Engineer: This site is a mostly helical surface where nonpolar side chains lie among charged ones, so a binder has to cover greasy patches without leaving buried charges unpaired. The target is the CID domain of Arabidopsis thaliana HUA2-LIKE 2, and the binder is a nanobody, numbered sequentially along its chain.

The target sequence is DVQSTRESYEDALCSLVRTKESIGRATCLAMDLMKFGVSAKAMEILAHTLESESNLKRRVDLFFLVDSIAQCSKGLKGDTGCVYLSAIQVILPRLLAAAVPAGATTQENRKQCLKVLKLWLERRILPESIVRHHIRELDSHS

The starting nanobody is EVQLVESGGGVVQPGRSLRLSCAASGFDISVSIMHWVRQAPGKGLEWIGNIISKSFIDYNPSLKSLVTISRDDSTNTLYLQMNSLRAEDTAIYYCARVELPLSFDGKPKIYWGKGTLVTVSS

The predicted pose of the binder on its target:
């Protein structure tokens, strides 16, 4: 049911690591939540988790989950995945601010998030002008 | 080591049903995206469908009314149920695991099973 799926998703975020298995599991749960019609809640939980994370490396791991959700959604037939793509597009400034917080020691976070955005440009994950804007913003602060 | 082993193929009469199995090892099927694909003699690959989760299954529109994809997480096994089989359904049926495209991991890998032959013949 939706409640147990939401709880599993929250647990997966809590234990997320940068492996295909961990990110894949969380991504599949996110797809279930979209099917249940609660994709906005799933993205809010992810954004909040990312904002609350004190470990800079884990912030990147959580942003790679955003990446996985976006790319998986783009690969779905028709308009099925546009719910997550639209949601990600709207909150991307918030997600990036959380993934690459202000400070002297976030160069690795910046590098990894730029890598994701550049791949999104190549693969047309989000509208080109939006992705280029965020690439420019991250590059200008280095 | 990732391994995918299909079974359940054989000779079946037109109009009958058949269930194929894909036993997976070396990874957890419940957190993976799995596909069924077939190849008829002398033809290219034809995508049948995929399963992202128990609630999210997608099918080739031309086959949607004839097939059902399911999985059993406790046995790490993927299934393809085929109904009302016809001669044109004669093919080698493969299961496949396609890795999620992740920006930190380069090109996603595709893992193929060996296939199981289904022959629909009277």
């Amino acid at each position: 049911d939706v409640q147990s799926t939401r709880e599993s998703y929250e647990d997966a975020l809590c234990s997320l690591v940068r492996t295909k298995e961990s990110i894949g599991r969380a991504t599949c749960l996110a797809m279930d939540l979209m099917k249940f019609g609660v994709s906005a809640k799933a993205m809010e939980i992810l954004a909040h988790t990312l904002e609350s994370e004190s470990n800079l490396k884990r912030r990147v791991d959580l942003f790679f989950l955003v990446d996985s959700i976006a790319q998986c959604s783009k690969g779905l037939k028709g308009d099925t995945g546009c719910v997550y793509l639209s949601a990600i597009q709207v909150i991307l400034p918030r997600l990036l601010a959380a993934a690459v917080p202000a400070g002297a020691t976030t160069q690795e976070n910046r590098k990894q998030c730029l890598k994701v955005l550049k791949l999104w440009l190549e693969r047309r994950i989000l509208p080109e002008s939006i992705v280029r804007h965020h690439i420019r913003e991250l590059d200008s602060h280095s | 080591e990732v391994q995918l082993v299909e079974s359940g193929g054989g000779v079946v009469q037109p109009g009958r049903s058949l269930r194929l199995s894909c036993a997976a090892s070396g990874f957890d099927i419940s957190v993976s995206i799995m596909h069924w694909v077939r190849q008829a003699p002398g033809k290219g690959l034809e995508w049948i469908g995929n399963i992202i989760s128990k609630s999210f299954i997608d099918y080739n529109p031309s086959l949607k009314s004839l097939v059902t994809i399911s999985r059993d997480d406790s046995t790490n096994t993927l299934y393809l149920q085929m109904n009302s089989l016809r001669a044109e359904d004669t093919a080698i049926y493969y299961c496949a695991r396609v890795e999620l495209p992740l920006s930190f991991d380069g090109k996603p890998k595709i893992y193929w099973g060996k296939g199981t032959l289904v022959t629909v013949s009277s």

Analyst: Every structure and outcome here comes from computation, with nothing measured in an assay.

Engineer: Binder Gly106, in CDR3, has no steady target contact. Does Gly106 to Pro make the association less stable?

Analyst: No, predicted stability is about the same. The proline backbone hydrogen-bonds to target Arg123 without evident benefit, so the starting sequence remains our working design.

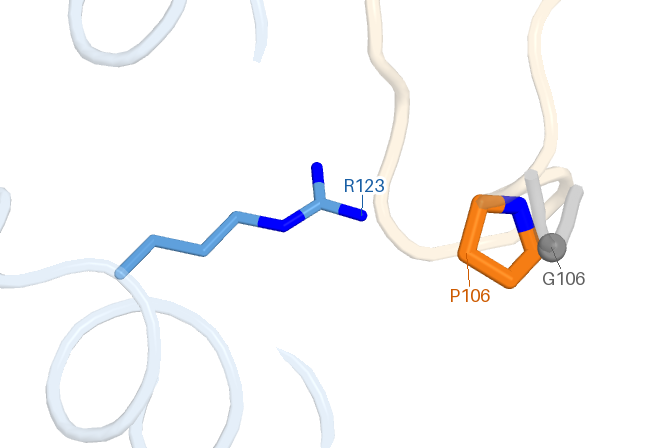
Binder Gly106 to Pro beside target Arg123, with the old residue gray, the new one orange and the target's residues blue. Each close-up shows one of several predicted models, with close polar atoms joined by dashes; the text goes by what most predictions agree on, which may be fewer bonds.

Engineer: Binder Ile52, in CDR2, rests against target Cys28 and Met31. Would you expect Ile52 to Val to help engagement?

Analyst: No, modelled engagement seems unaffected, and Ile52 stays. Valine, a carbon shorter, keeps only the Met31 contact. Hydrogen bonds appear elsewhere, which may offset the lost packing.

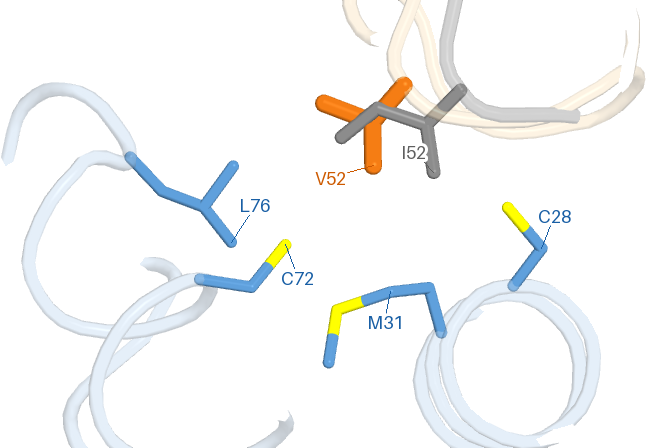
Binder Ile52 to Val, with target Cys28, Met31, Cys72 and Leu76.

Engineer: Binder Leu102, in CDR3, touches target Lys20 and Ser68. Would the Leu102 to Thr variant bind less well than the working design?

Analyst: No, it is predicted to bind far better, and it becomes the working design. Threonine only grazes target Ile23, Asp67 and Gln71. A small polar group may suit these partly polar surroundings, but the contacts don't explain so large a gain.

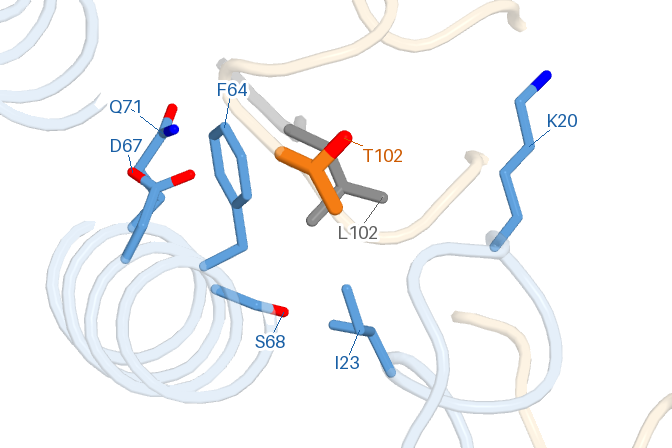
Binder Leu102 to Thr among target Lys20, Ile23, Asp67, Ser68 and Gln71.

Engineer: Binder Ser103 lies against target Phe64 and Val116, hydrogen-bonds to Asp67 and Gln71, and also bonds to Asp67 through its backbone. What is the expected affinity change for Ser103 to His?

Analyst: A large predicted decrease, so Ser103 stays. The variant has no reliable modelled placement on the target, which leaves no contacts from which to infer a cause.

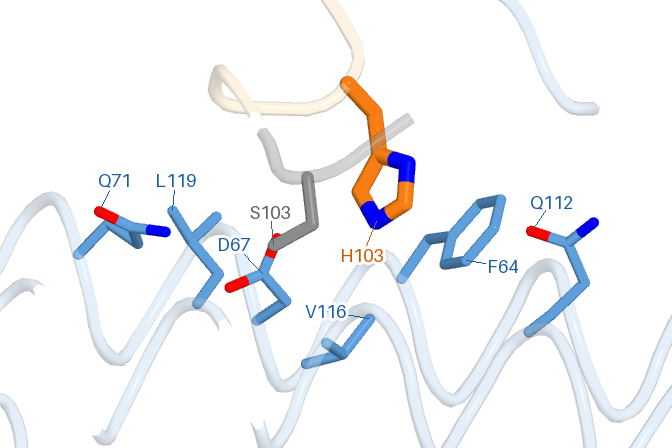
Binder Ser103 to His, with target Phe64, Asp67, Gln71 and Val116.

Engineer: Binder Ser55, in CDR2, touches target Lys35. Does Ser55 to Tyr make the association less stable?

Analyst: No, the predicted association becomes more stable, and the mutation is carried forward. Tyrosine lies against target Asp32 and Phe36 and makes a backbone hydrogen bond to Asp32. Its ring probably covers surface that serine cannot reach.

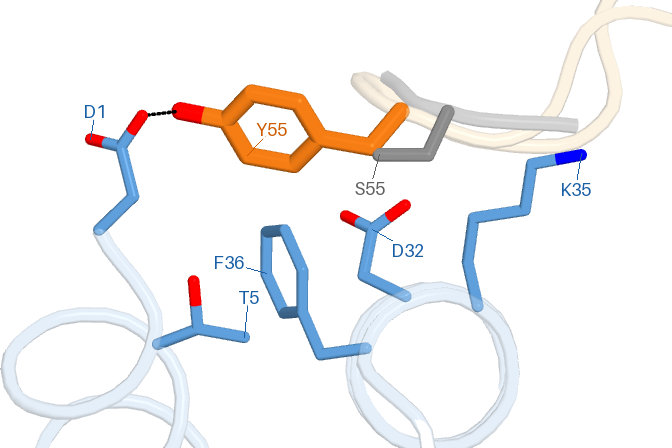
Binder Ser55 to Tyr near target Asp32, Lys35 and Phe36.

Engineer: Binder Glu99, in CDR3, forms a salt bridge with target Lys20. Would you expect Glu99 to Asp to help?

Analyst: No, engagement looks unchanged in the prediction, so Glu99 remains. Aspartate keeps the salt bridge, suggesting that either length of acidic side chain can meet this flexible lysine.

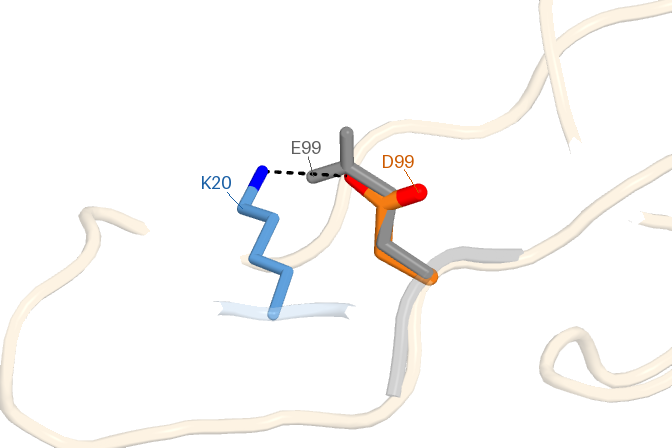
Binder Glu99 to Asp beside target Lys20.

Engineer: Binder Gly106 now just brushes target Arg123. Would the Gly106 to Trp variant bind less well than the working design?

Analyst: No, it is predicted to bind about as well, and glycine stays. Tryptophan leans on target Lys20 while binder Asp105 loses its packing there, so the ring may simply trade one contact for another.

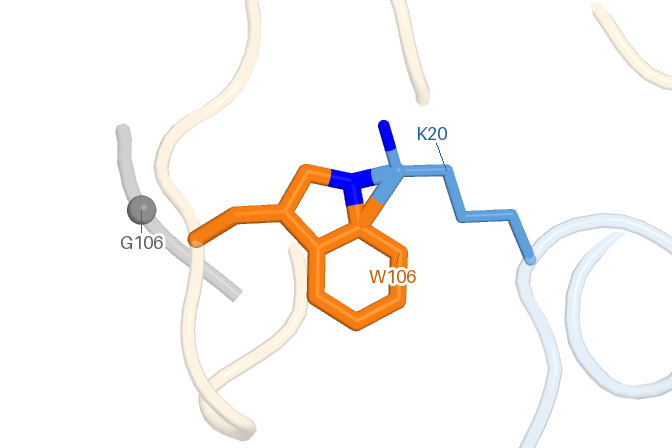
Binder Gly106 to Trp beside target Lys20.

Engineer: Binder Thr102 has only glancing contacts, with target Ile23, Asp67, Ser68, Gln71 and Arg123. What affinity change is expected for the reversal, Thr102 to Leu?

Analyst: None to speak of in the prediction, so Thr102 is retained. Leucine regains its contacts with target Lys20 and Ser68. Threonine's earlier large advantage doesn't reappear now that binder Tyr55 is present. It may depend on the rest of the sequence, though the contacts don't show how.

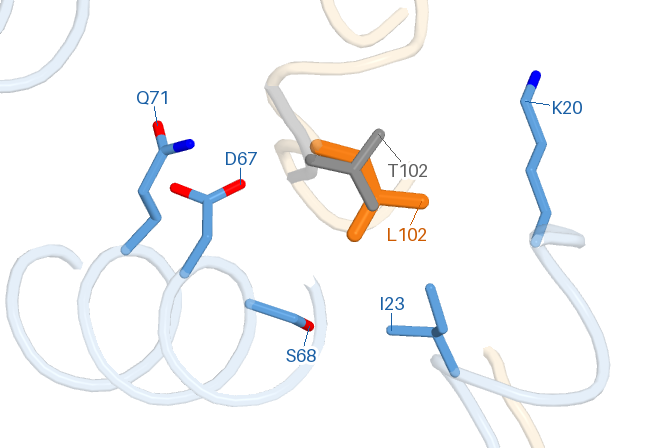
Binder Thr102 to Leu, with target Lys20, Ile23 and Ser68.

Engineer: Binder Ile52 now sits against target Met31 and Leu76. Does Ile52 to Tyr make the association less stable?

Analyst: Yes, it is predicted to be far less stable, and Ile52 stays. Tyrosine touches target Cys72 and Leu76 but leaves Met31. Nearby, binder Ser53, Tyr55 and Phe56 each lose a contact, including the Tyr55 backbone bond to target Asp32. The bulky ring probably disturbs how CDR2 sits.

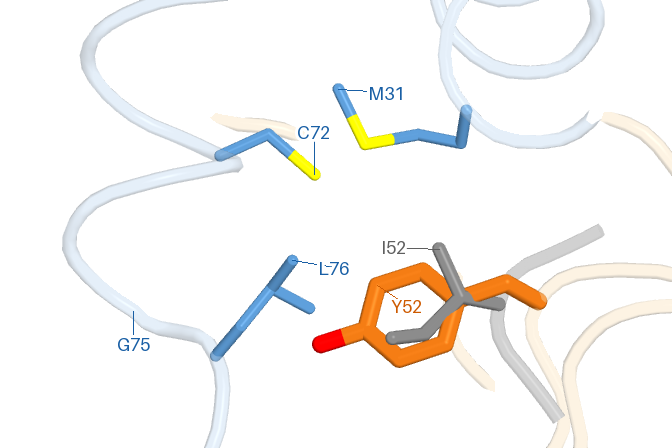
Binder Ile52 to Tyr among target Met31, Cys72 and Leu76.

Engineer: Binder Ser53 touches target Cys28 and hydrogen-bonds to Asp32. Would you expect Ser53 to Arg to help engagement?

Analyst: No, it is predicted to hinder engagement, so serine remains. Arginine keeps the Cys28 contact and forms a salt bridge with Asp32. However, binder Val31 shifts off target Gly24 and Arg25, while target Lys77 loses binder Trp47 and has the like charge of binder Lys64 nearby. Accommodating the long side chain seems to cost more than the salt bridge returns.

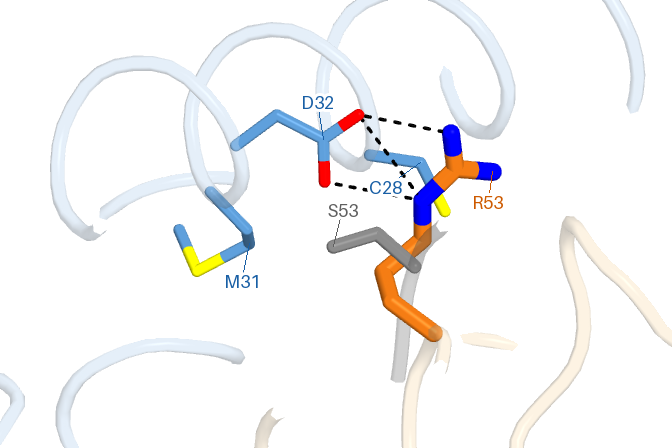
Binder Ser53 to Arg, with target Cys28, Met31 and Asp32.

Engineer: The hydroxyl of binder Ser103 hydrogen-bonds to target Asp67 and Gln71. Would the Ser103 to Ala variant bind less well?

Analyst: No, about as well by prediction, and the working design is unchanged. Alanine loses those side-chain bonds but keeps the backbone bond to target Asp67 and the packing against Phe64 and Val116. The hydroxyl appears dispensable, perhaps because its bonds only replace ones made to water.

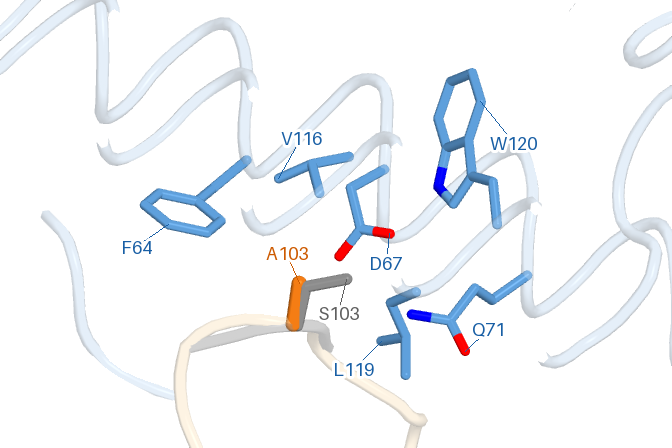
Binder Ser103 to Ala near target Phe64, Asp67, Gln71 and Val116.

Engineer: Back at binder Ile52, which contacts target Met31 and Leu76, what is the expected affinity change for Ile52 to Phe?

Analyst: A large computed decrease, so isoleucine stays. Phenylalanine reaches target Cys28, Met31 and Cys72, but binder Ser53 again loses target Cys28, and binder Tyr55 its backbone bond to target Asp32. Since both aromatic rings do this, bulk is a likelier cause than tyrosine's hydroxyl.

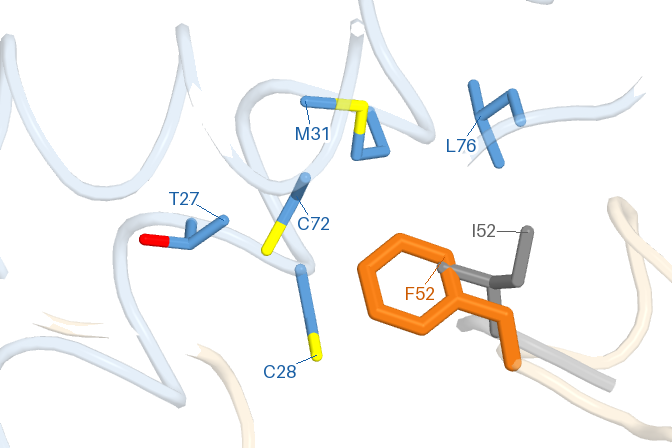
Binder Ile52 to Phe among target Cys28, Met31, Cys72 and Leu76.

Engineer: Binder Thr102 skims the target around Ile23, Asp67 and Ser68. Does Thr102 to Tyr make the association less stable?

Analyst: Yes, the modelled association becomes less stable, and Thr102 is kept. Tyrosine presses against target Lys20 and Ile23 and hydrogen-bonds to the Lys20 backbone. Meanwhile binder Pro101 loses its backbone bond to target Ser68, binder Ile52 leaves target Met31, and binder Asp28 nears the like-charged target Glu21. The ring may shift the binder unfavorably, although some of these changes also accompany harmless mutations.

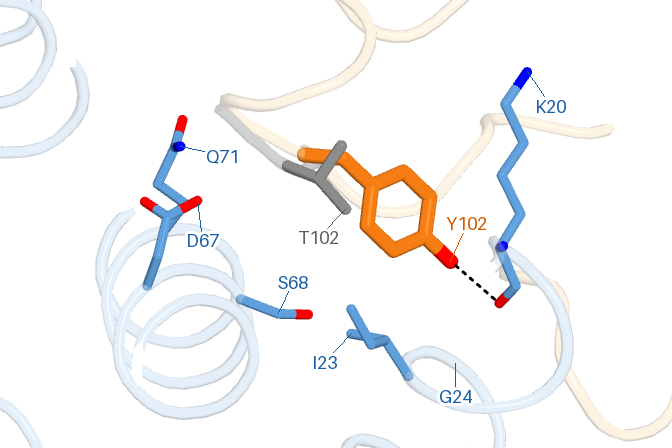
Binder Thr102 to Tyr, with target Lys20, Ile23 and Ser68.

Engineer: Binder Val31, in CDR1, rests on target Gly24 and Arg25. Would you expect Val31 to Gly to help?

Analyst: No, predicted engagement seems unaffected, and Val31 remains. Glycine makes only faint contact with target Gly24, Arg25 and Cys28, so valine's packing probably contributes little, or gains elsewhere make up for it.

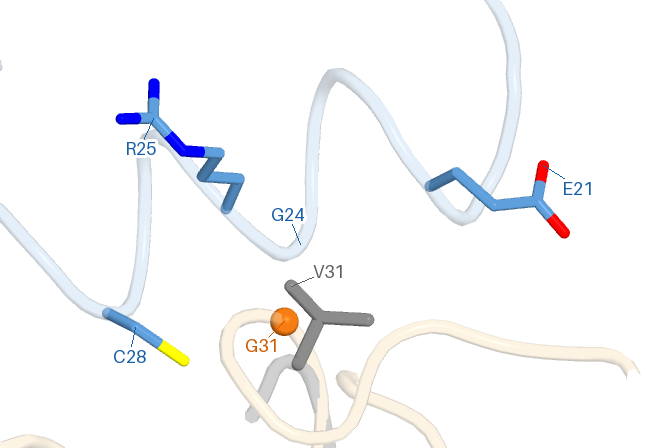
Binder Val31 to Gly near target Gly24, Arg25 and Cys28.

Engineer: Binder Ser103 still touches target Phe64 and Val116 and bonds to Asp67 and Gln71. Would the Ser103 to Tyr variant bind less well than the working design?

Analyst: No, it is expected to bind about as well, and serine stays. Tyrosine keeps the backbone bond to target Asp67 and lies against Phe64, Lys115, Val116 and Leu119. Serine, alanine and tyrosine share that bond and the contacts with target Phe64 and Val116, which may be what matters. Size alone therefore cannot explain the histidine result.

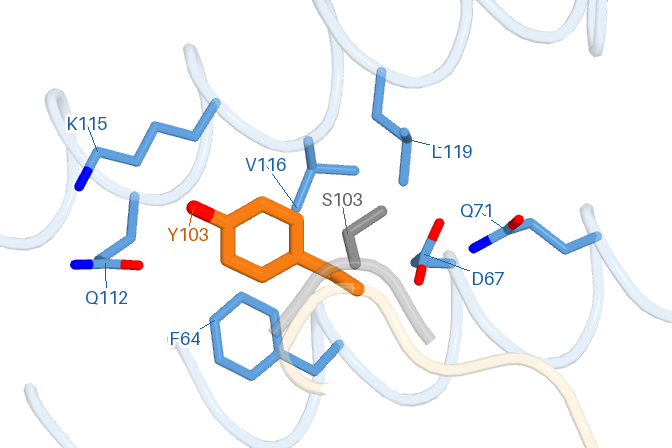
Binder Ser103 to Tyr among target Phe64, Asp67, Lys115, Val116 and Leu119.

Engineer: Binder Leu100, in CDR3, currently touches target Gly24. What is the expected affinity change for Leu100 to Tyr?

Analyst: A predicted increase, and Tyr100 joins the working design. It spans target Gly24, Thr27, Cys28 and Cys72, and binder Lys54 gains a backbone bond to target Asp32. The small residues of this patch probably leave room for a broad, flat ring.

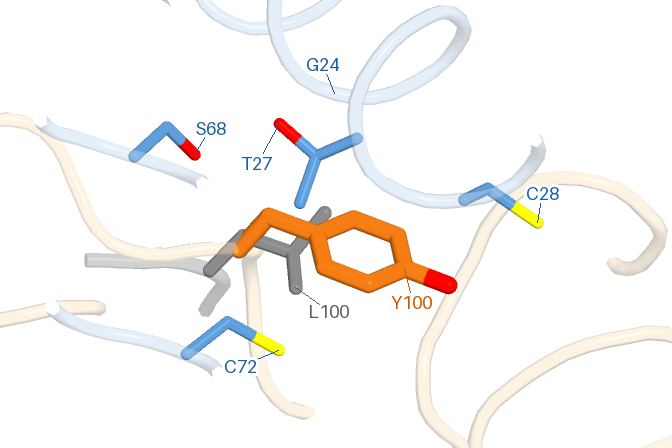
Binder Leu100 to Tyr, with target Gly24, Thr27, Cys28 and Cys72.

Engineer: With binder Tyr100 covering that patch, does Tyr100 to Phe make the association less stable?

Analyst: No, computed stability is about the same, so Tyr100 stays. Phenylalanine touches the same target residues, suggesting that the ring provides the benefit and the hydroxyl adds little.

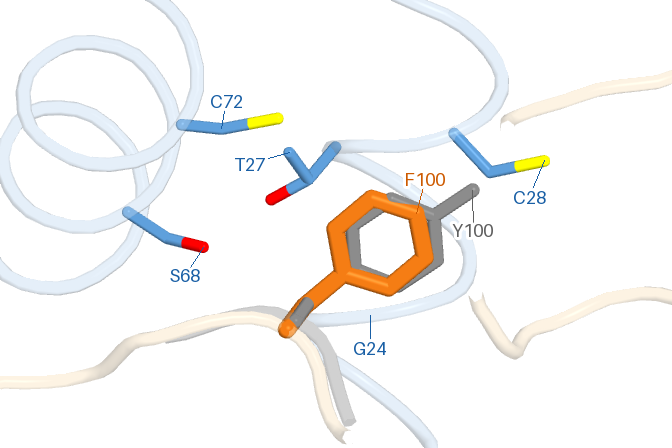
Binder Tyr100 to Phe beside target Gly24, Thr27, Cys28 and Cys72.

Engineer: Which design comes out best overall?

Analyst: The one carrying Ser55 to Tyr, Leu100 to Tyr and Leu102 to Thr. It is predicted to bind far better than the start, with a confidently modelled interface.

Its sequence is EVQLVESGGGVVQPGRSLRLSCAASGFDISVSIMHWVRQAPGKGLEWIGNIISKYFIDYNPSLKSLVTISRDDSTNTLYLQMNSLRAEDTAIYYCARVEYPTSFDGKPKIYWGKGTLVTVSS

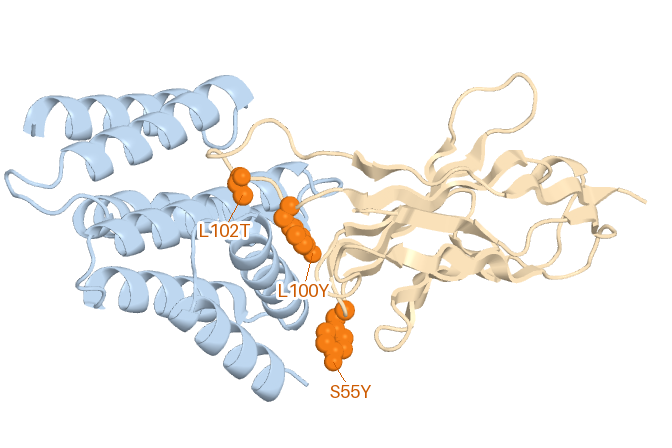
The whole final complex, with the target pale blue, the binder pale orange and the side chains that differ from the start as orange spheres.

Engineer: What does this target want from a binder?

Analyst: The predictions favor an interface carried by CDR2 and CDR3, with aromatic rings at binder position 55, against target Asp32 and Phe36, and position 100, over the patch around target Gly24 and Cys28. Binder position 52 suits a branched aliphatic residue, isoleucine or valine, and position 53 a small hydrogen-bonding one such as serine. Threonine suits position 102, although leucine does about as well with Tyr55 present. Position 103 accepts serine, alanine or tyrosine, each keeping its backbone bond to target Asp67.

Either acid at binder position 99 pairs with target Lys20, as does binder Asp105. Binder Phe56 covers target Met31, Met34 and Leu76, and binder Phe104 covers target Ile23 and Phe64, though no trial tests those rings or Asp105. Binder positions 31 and 106 seem indifferent to the mutations tried.

The predictions argue against aromatic rings at binder position 52, arginine at 53, tyrosine at 102 and histidine at 103. They favor added bulk where it covers more of the target while leaving the neighboring loop contacts in place.